Mutational analysis of a minibinder against a manganese transport regulator

The target is the manganese transport regulator of Bacillota, or possibly one domain of it. The site in question spans a helical surface and an adjoining stretch of strand and loop. All complexes described here are computed models, and every outcome is a prediction drawn from them rather than a measurement.

Target sequence: MLSPSLEDYLEEIYRFSLHNDVVRVSDIAACLDVTMPSVNSAIRKLSNENYLIYKRYKELVLTNKGRRVGKFLVERNSILQKFLQVINSACDVKAEAEAMEHYLSLPTIRSIESLLDFMESNRDCYKKFLEHCRHRQEKGLGLVNGYKD

Starting binder, 66 residues: RSLREEEEILLEYYRRQGFDEENLEWFRAQAAEARAESPEEYQEYLDYLEEEFAGNDPDYLALRRQ

Predicted structure:
């Protein structure tokens, strides 16, 4: 299992791979705001686990394993961002998705995905959910709404 | 200047940039693979390393003049 740090590197490398066949260390370093040595250390670890290879000694590319896992990581992040929006959270959606994504189990991700699909397919149900949210806020119901101003 | 000397200059530059010994050994291993293939592959790999990690950095250029 990849550490949260290595997941973040692989996710970003996968995002770059959608536009480029060859991954450049400098591009990853700039995107993640980390040093070149730190990126190279992550690439070495990912390469040792067969997520990346050097093709012809100079072309750093994702393996089939790396693309498969990278795609999952990107899609997981997207599902969680959509979840936060659908549950009507006024949070920084990207920041919160990134904070929690490494710690959720696959059964939980599956359940979240099912909930999202259900609400999208049942717009009248979702409308009732939103009305309920407004009522709770107007009446100060629940833990957070009743806490204070 | 020989390709082996070029490799050592690049690795010394990387050490000064904060690459640890595991990173340096990883670069050495790949260079050795390229060298075993041909002088042309070795040259191409060193050119890649220079462009990707050093470029025209004044600190690297200064090291080359030594």
């Amino acid at each position: 299992m990849l550490s949260p740090s290595l997941e973040d590197y692989l996710e970003e490398i996968y995002r770059f791979s959608l536009h480029n066949d060859v991954v450049r260390v400098s591009d990853i370093a700039a995107c993640l705001d980390v040093t070149m040595p730190s990126v190279n250390s992550a690439i070495r670890k990912l390469s040792n686990e067969n997520y990346l290879i050097y093709k012809r000694y100079k072309e750093l590319v994702l393996t089939n394993k790396g693309r498969r896992v990278g795609k999952f990581l990107v899609e997981r992040n997207s599902i969680l961002q959509k979840f936060l929006q659908v549950i009507n959270s006024a949070c920084d959606v990207k920041a919160e998705a990134e904070a929690m994504e490494h710690y959720l189990s696959l059964p939980t991700i599956r359940s979240i995905e099912s909930l999202l699909d259900f609400m999208e397919s049942n717009r009248d149900c979702y409308k009732k959910f939103l009305e309920h949210c407004r009522h709770r806020q107007e009446k100060g119901l629940g833990l957070v709404n009743g806490y204070k101003d | 200047r020989s390709l082996r000397e070029e490799e050592e200059i690049l690795l010394e530059y990387y050490r000064r940039q904060g690459f640890d010994e595991e990173n340096l050994e990883w670069f050495r291993a790949q260079a050795a693979e390229a060298r075993a293939e041909s002088p042309e592959e070795y040259q191409e790999y060193l050119d890649y390393l220079e462009e990707e990690f050093a470029g025209n950095d004044p600190d690297y250029l200064a090291l080359r003049r030594q």

In the starting model, binder loop residue F19 lies against target M36, P37 and N40. Binder helix 2 runs from target N40 and R44 toward Y54 and Y57, while helix 3 meets target R24, V25, M36, Y57 and K58. Each step modifies the running best and is ranked against it.

The first step is W26F, at a helix 2 tryptophan that rests on target N40, R44 and Y54. The variant ranks better and becomes the running best. F26 keeps the contacts with R44 and Y54 and gives up N40. A single ring appears sufficient to cover the arginine's aliphatic stem and the tyrosine, although the contacts do not explain why it is preferred.

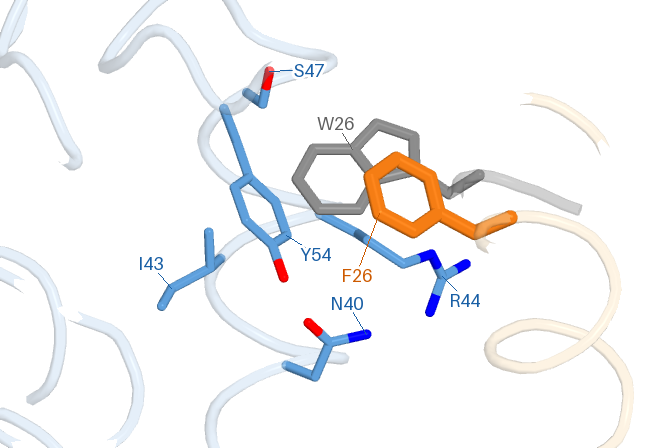
W26F beside target N40, R44 and Y54, with the old side chain in gray, the new one in orange and target residues in blue. The close-ups each come from a single predicted structure, whose polar contacts are dashed; a bond that most other predictions lack is treated as absent in the text.

Step 2 combines A29G, E44D and F53Y. Binder A29 has no stable target contact, E44 grazes target Y57, and F53 in helix 3 sits against target V25 and M36. The predicted effect is negative. Y53 keeps both partners and hydrogen-bonds to target N40, while binder Y48 loses target Y57. Glycine and aspartate may destabilize their helices, but the three effects cannot be separated here.

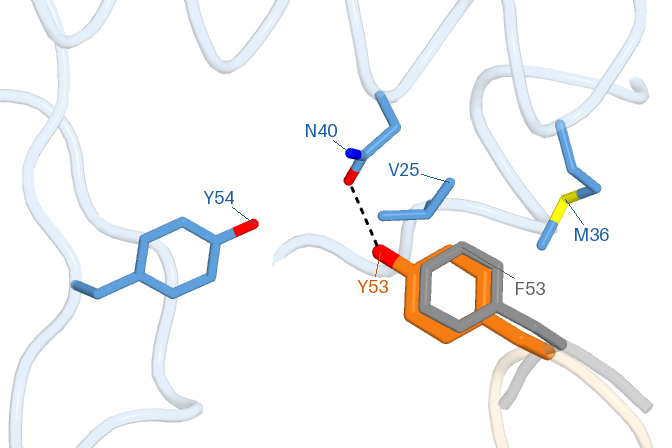
F53Y with target V25, M36, N40 and Y54.

Step 3, E33I, replaces a helix 2 glutamate that lies along target R56 and forms a salt bridge with it. This design ranks worse. I33 only brushes target Y57, so the mutation probably sacrifices a charge pair without burying the new hydrophobic side chain.

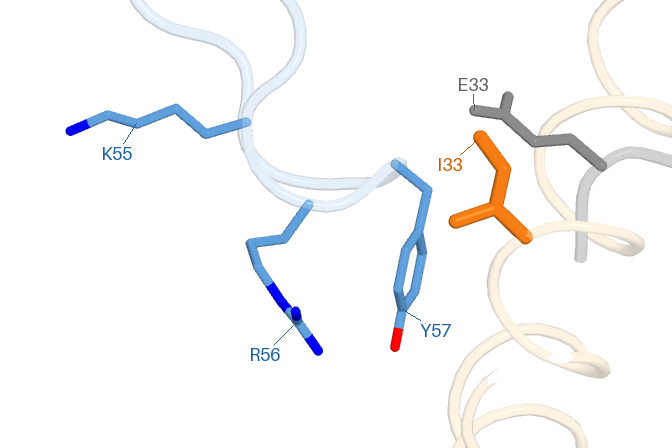
E33I near target K55, R56 and Y57.

Step 4 makes F53Y alone, at the ring that covers target V25 and M36. It is predicted to be deleterious. The hydroxyl again bonds to target N40, but binder E41 and Y48 lose their contacts with target Y57 as helix 2 gains some. The new bond may not repay the cost of desolvating a polar group beside a nonpolar patch.

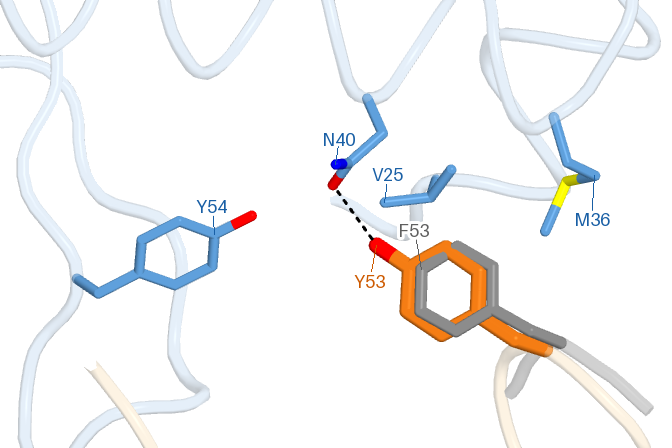
The single mutation F53Y among target V25, M36, N40 and Y54.

In step 5, A34E enlarges a helix 2 residue that has only marginal contact with target R56. The variant ranks worse. E34 reaches target Y57, but binder E41 loses its hydrogen bond to that tyrosine and binder E52 no longer lies against target R24. The longer, charged side chain may displace helix 3 from its partners.

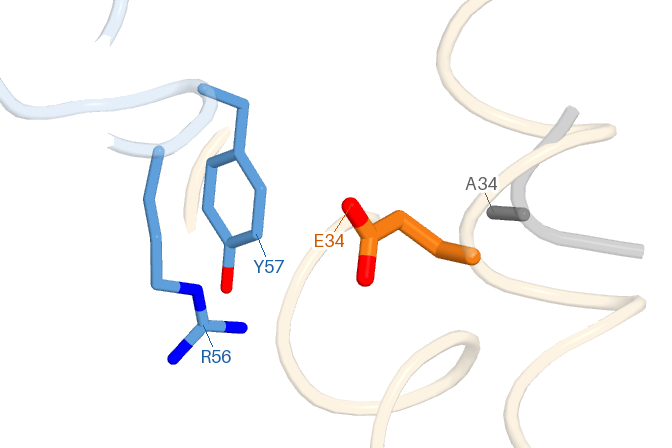
A34E beside target R56 and Y57.

Step 6 introduces N23D, Q30F and E33A, all in helix 2. Binder N23 hydrogen-bonds to target N40, S41 and R44, while Q30 bonds to the backbone of target R56 and E33 pairs with its charge. Together they have a negative predicted effect. D23 retains the N40 bond and forms a salt bridge with R44, F30 lies on target Y54 and Y57, and A33 also meets Y57. Losing the interactions with S41 and R56 may outweigh these gains, though no mutation is isolated.

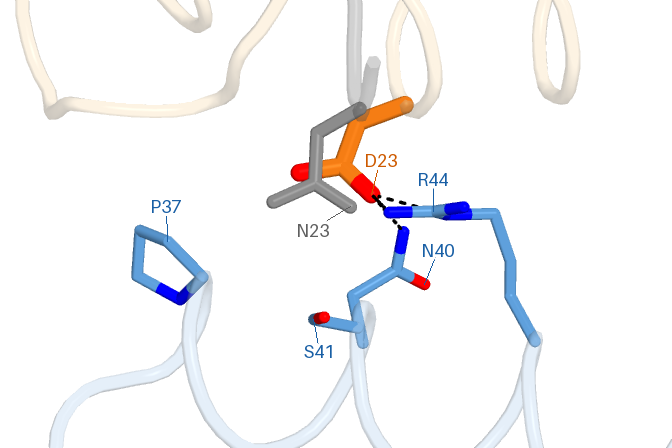
N23D with target P37, N40, S41 and R44.

Step 7 is E52D. This helix 3 glutamate rests against target R24 and hydrogen-bonds to target S26 and the backbone of V25 and S26. The shorter acid ranks worse. D52 holds on to R24 and S26 but loses the bond to V25, suggesting that glutamate's extra methylene is needed to reach both backbone groups.

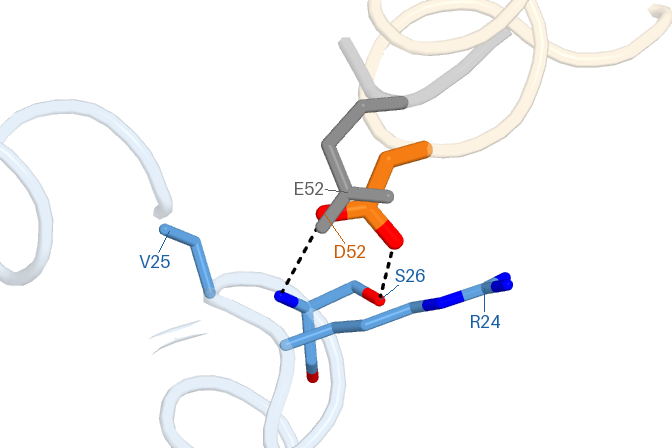
E52D at target R24, V25 and S26.

Step 8 brings together G18P, E41N and Y45I. Binder loop residue G18 lightly touches target P37; in helix 3, E41 hydrogen-bonds to target Y57 and Y45 lies against target R56 and Y57. The design ranks far worse, and its model is too uncertain for contacts to be assigned. Proline may distort the loop, or the helix 3 mutations may remove support for Y57.

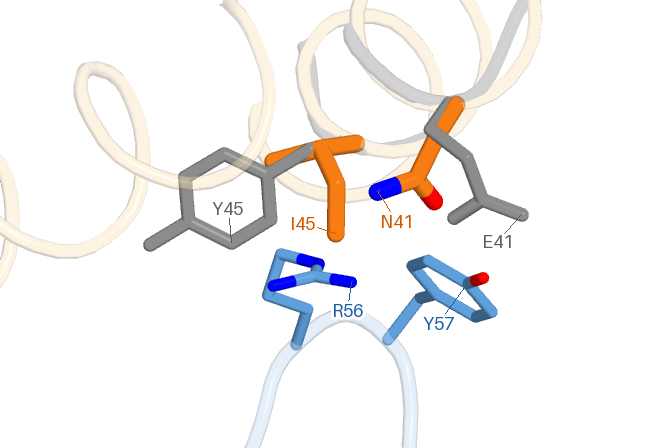
Y45I and E41N near target R56 and Y57, with the variant superimposed on the earlier design's pose.

Step 9 combines Y14F, F27M and Q30I. Binder Y14 in helix 1 makes no lasting target contact, F27 rests on target N40, and Q30 lies against target R56 and bonds to its backbone. The predicted effect is large and positive, and all three mutations join W26F in the running best. I30 sits against target Y54 and Y57, M27 only skims N40, and F14 stays off the interface. Binder N23 loses its bond to target R44 and now bonds to the backbone of target S41. A branched hydrophobic side chain against two tyrosine rings is a plausible source of the gain, but changes in the binder's internal packing could also contribute.

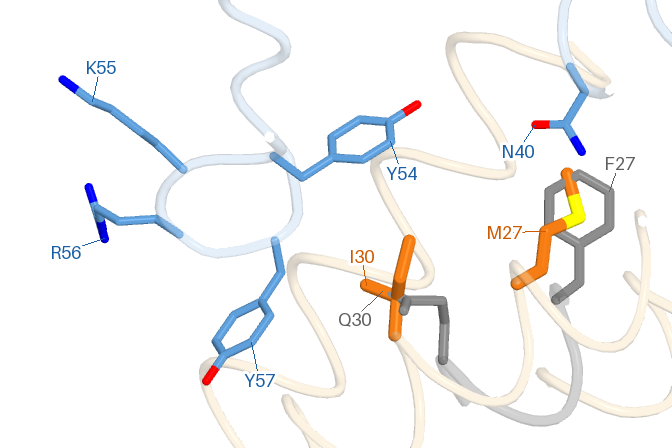
Q30I and F27M with target N40, Y54, R56 and Y57.

Step 10, Y48N, changes a helix 3 tyrosine that hydrogen-bonds to target Y54 and lies against both Y54 and K58. It is predicted to be strongly deleterious. N48 touches only K58, and binder E44 no longer packs against that lysine. Asparagine is probably too short to replace either the ring or the hydroxyl at Y54.

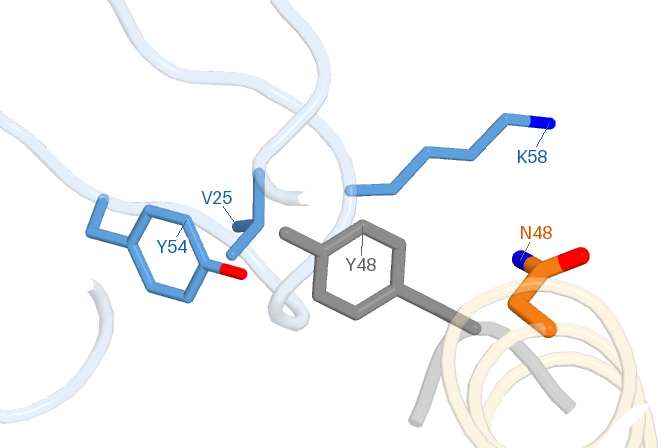
Y48N beside target V25, Y54 and K58.

Step 11 makes N23D, A34H and N56D. Binder N23 now bonds to target N40 and the backbone of P37 and S41, A34 sits against target Y57, and binder loop residue N56 has no stable partner. The variant ranks far worse. D23 trades its hydrogen bonds for a salt bridge with target R44. H34 engages target K55 and R56, and binder I30, E33 and E37 all lose Y57. Aspartate's inability to donate hydrogen bonds and the bulk of histidine are both possible causes.

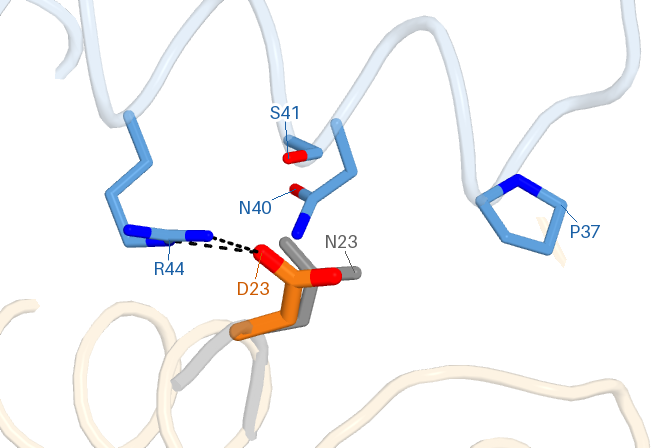
N23D among target P37, N40, S41 and R44.

In step 12, N23D is joined by F26W and I30R. Binder N23 holds the same hydrogen bonds, F26 nestles among target I43, R44, S47 and Y54, and I30 spans target Y54 and Y57. The predicted effect is negative. W26 keeps the partners of F26, whereas D23 again exchanges its hydrogen bonds for the salt bridge and R30 retains only Y54. The contacts point to positions 23 and 30 as the likelier causes.

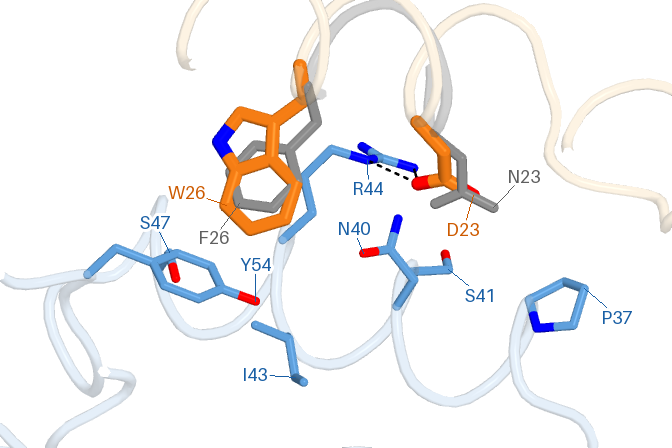
F26W and N23D with target N40, S41, I43, R44, S47 and Y54.

Step 13 applies F53Y to the current running best, in which F53 touches target V25, M36 and N40. This variant ranks far worse. Y53 stays on V25 and M36 and once more hydrogen-bonds to N40. The contacts do not account for the size of the penalty, but its direction agrees with step 4 and suggests a preference for a wholly nonpolar ring.

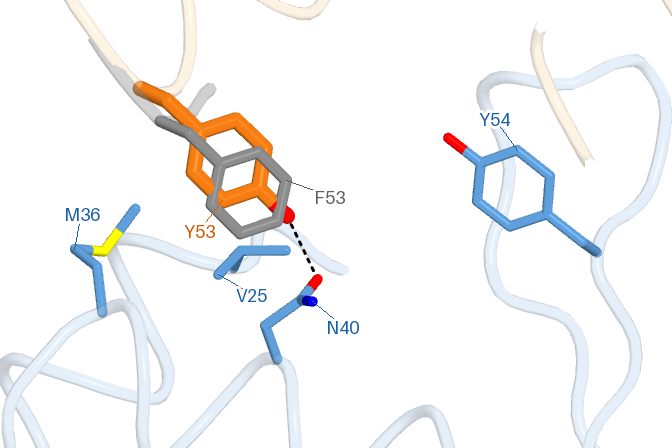
F53Y beside target V25, M36, N40 and Y54.

Step 14 comprises F26S, I30W and E41M. Binder F26 covers the patch around target I43, I30 contacts target Y54 and Y57, and E41 pairs with target R56 while touching Y57. The combination is predicted to be strongly deleterious, and no reliable binding mode emerges. Serine probably leaves the patch uncovered, although crowding by W30 or loss of the salt bridge may also matter.

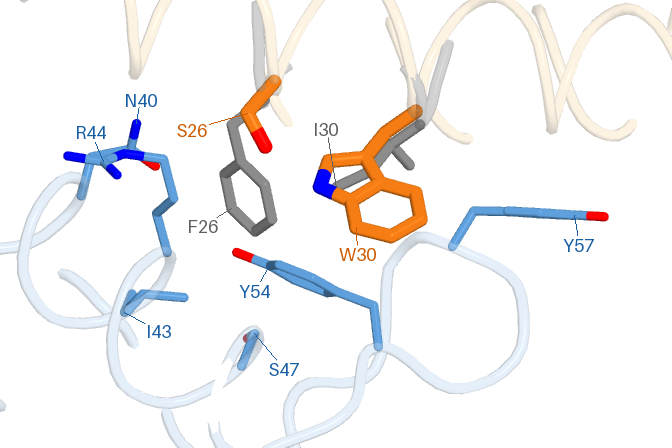
I30W and F26S near target I43, R44, Y54 and Y57, with the variant overlaid on the earlier design's pose.

Step 15 introduces F26A, E33D and A34D. Binder F26 lies on target I43, R44, S47 and Y54, and both E33 and A34 border target Y57. The design ranks far worse and cannot be placed on the target with confidence. As in step 14, loss of the ring at position 26 is a likely factor, but two adjacent aspartates could also weaken helix 2.

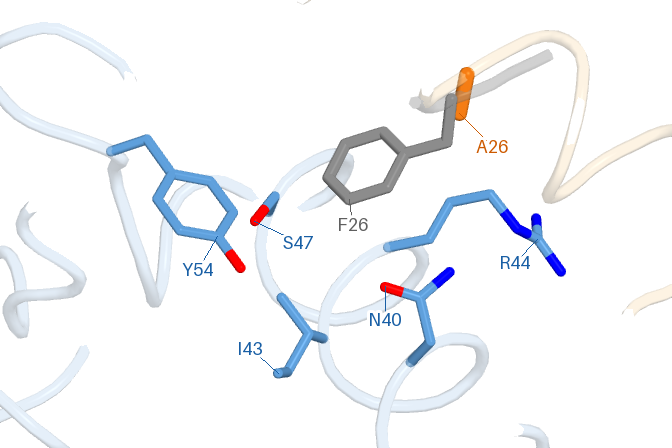
F26A with target I43, R44, S47 and Y54, the variant being placed in the earlier design's pose.

Step 16 makes F26W alone, restoring the original residue where phenylalanine meets target I43, R44, S47 and Y54. The mutation is predicted to be about neutral, and the running best keeps F26. W26 retains those partners and adds target N40, and binder N23 regains its bond to target R44, while binder E44 loses its packing against target K58. The advantage of phenylalanine in step 1 thus seems to depend on the surrounding residues.

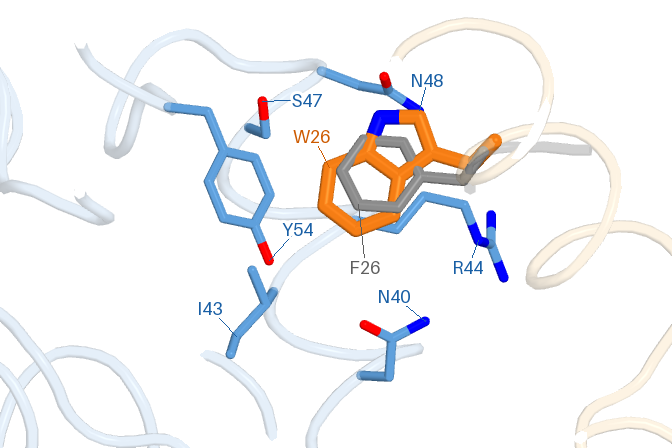
F26W among target N40, I43, R44, S47, N48 and Y54.

The best design overall comes from step 9 and carries Y14F, W26F, F27M and Q30I. It ranks far better than the starting binder, and its interface is predicted with confidence.

Final binder sequence: RSLREEEEILLEYFRRQGFDEENLEFMRAIAAEARAESPEEYQEYLDYLEEEFAGNDPDYLALRRQ

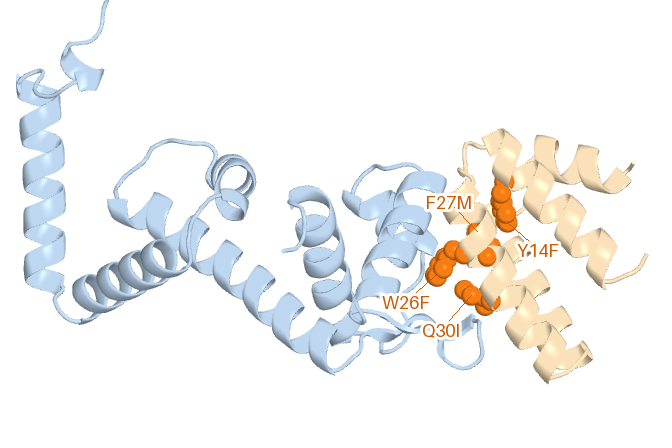
The whole final complex, with the target in pale blue, the binder in pale orange and side chains that differ from the start as orange spheres.

For this target, the predictions favor an aromatic and aliphatic center bordered by well-placed polar groups. Binder position 26 suits an aromatic ring over target I43, R44, S47 and Y54, with phenylalanine matching or exceeding tryptophan. Single mutations support tyrosine at 48 against target Y54 and K58, phenylalanine at 53 against target V25 and M36, and glutamate at 52 for its reach to the target backbone at V25. Isoleucine at 30, against target Y54 and Y57, is favored as part of a set with F14 and M27. Near target R56 and Y57, the preferred binder residues are glutamate at 33 and a small alanine at 34. Support for binder N23, E41 and Y45 comes only from combined mutations, and F19 contacts the target but is untested.

The predictions disfavor a hydroxyl at position 53, shorter side chains at 48 and 52, isoleucine at 33 and larger residues at 34. Designs with aspartate at 23 or a small residue at 26 also rank worse, though always alongside other mutations. In these models, an added hydrogen bond or salt bridge is no assurance of a better design when it displaces existing packing or backbone hydrogen bonds.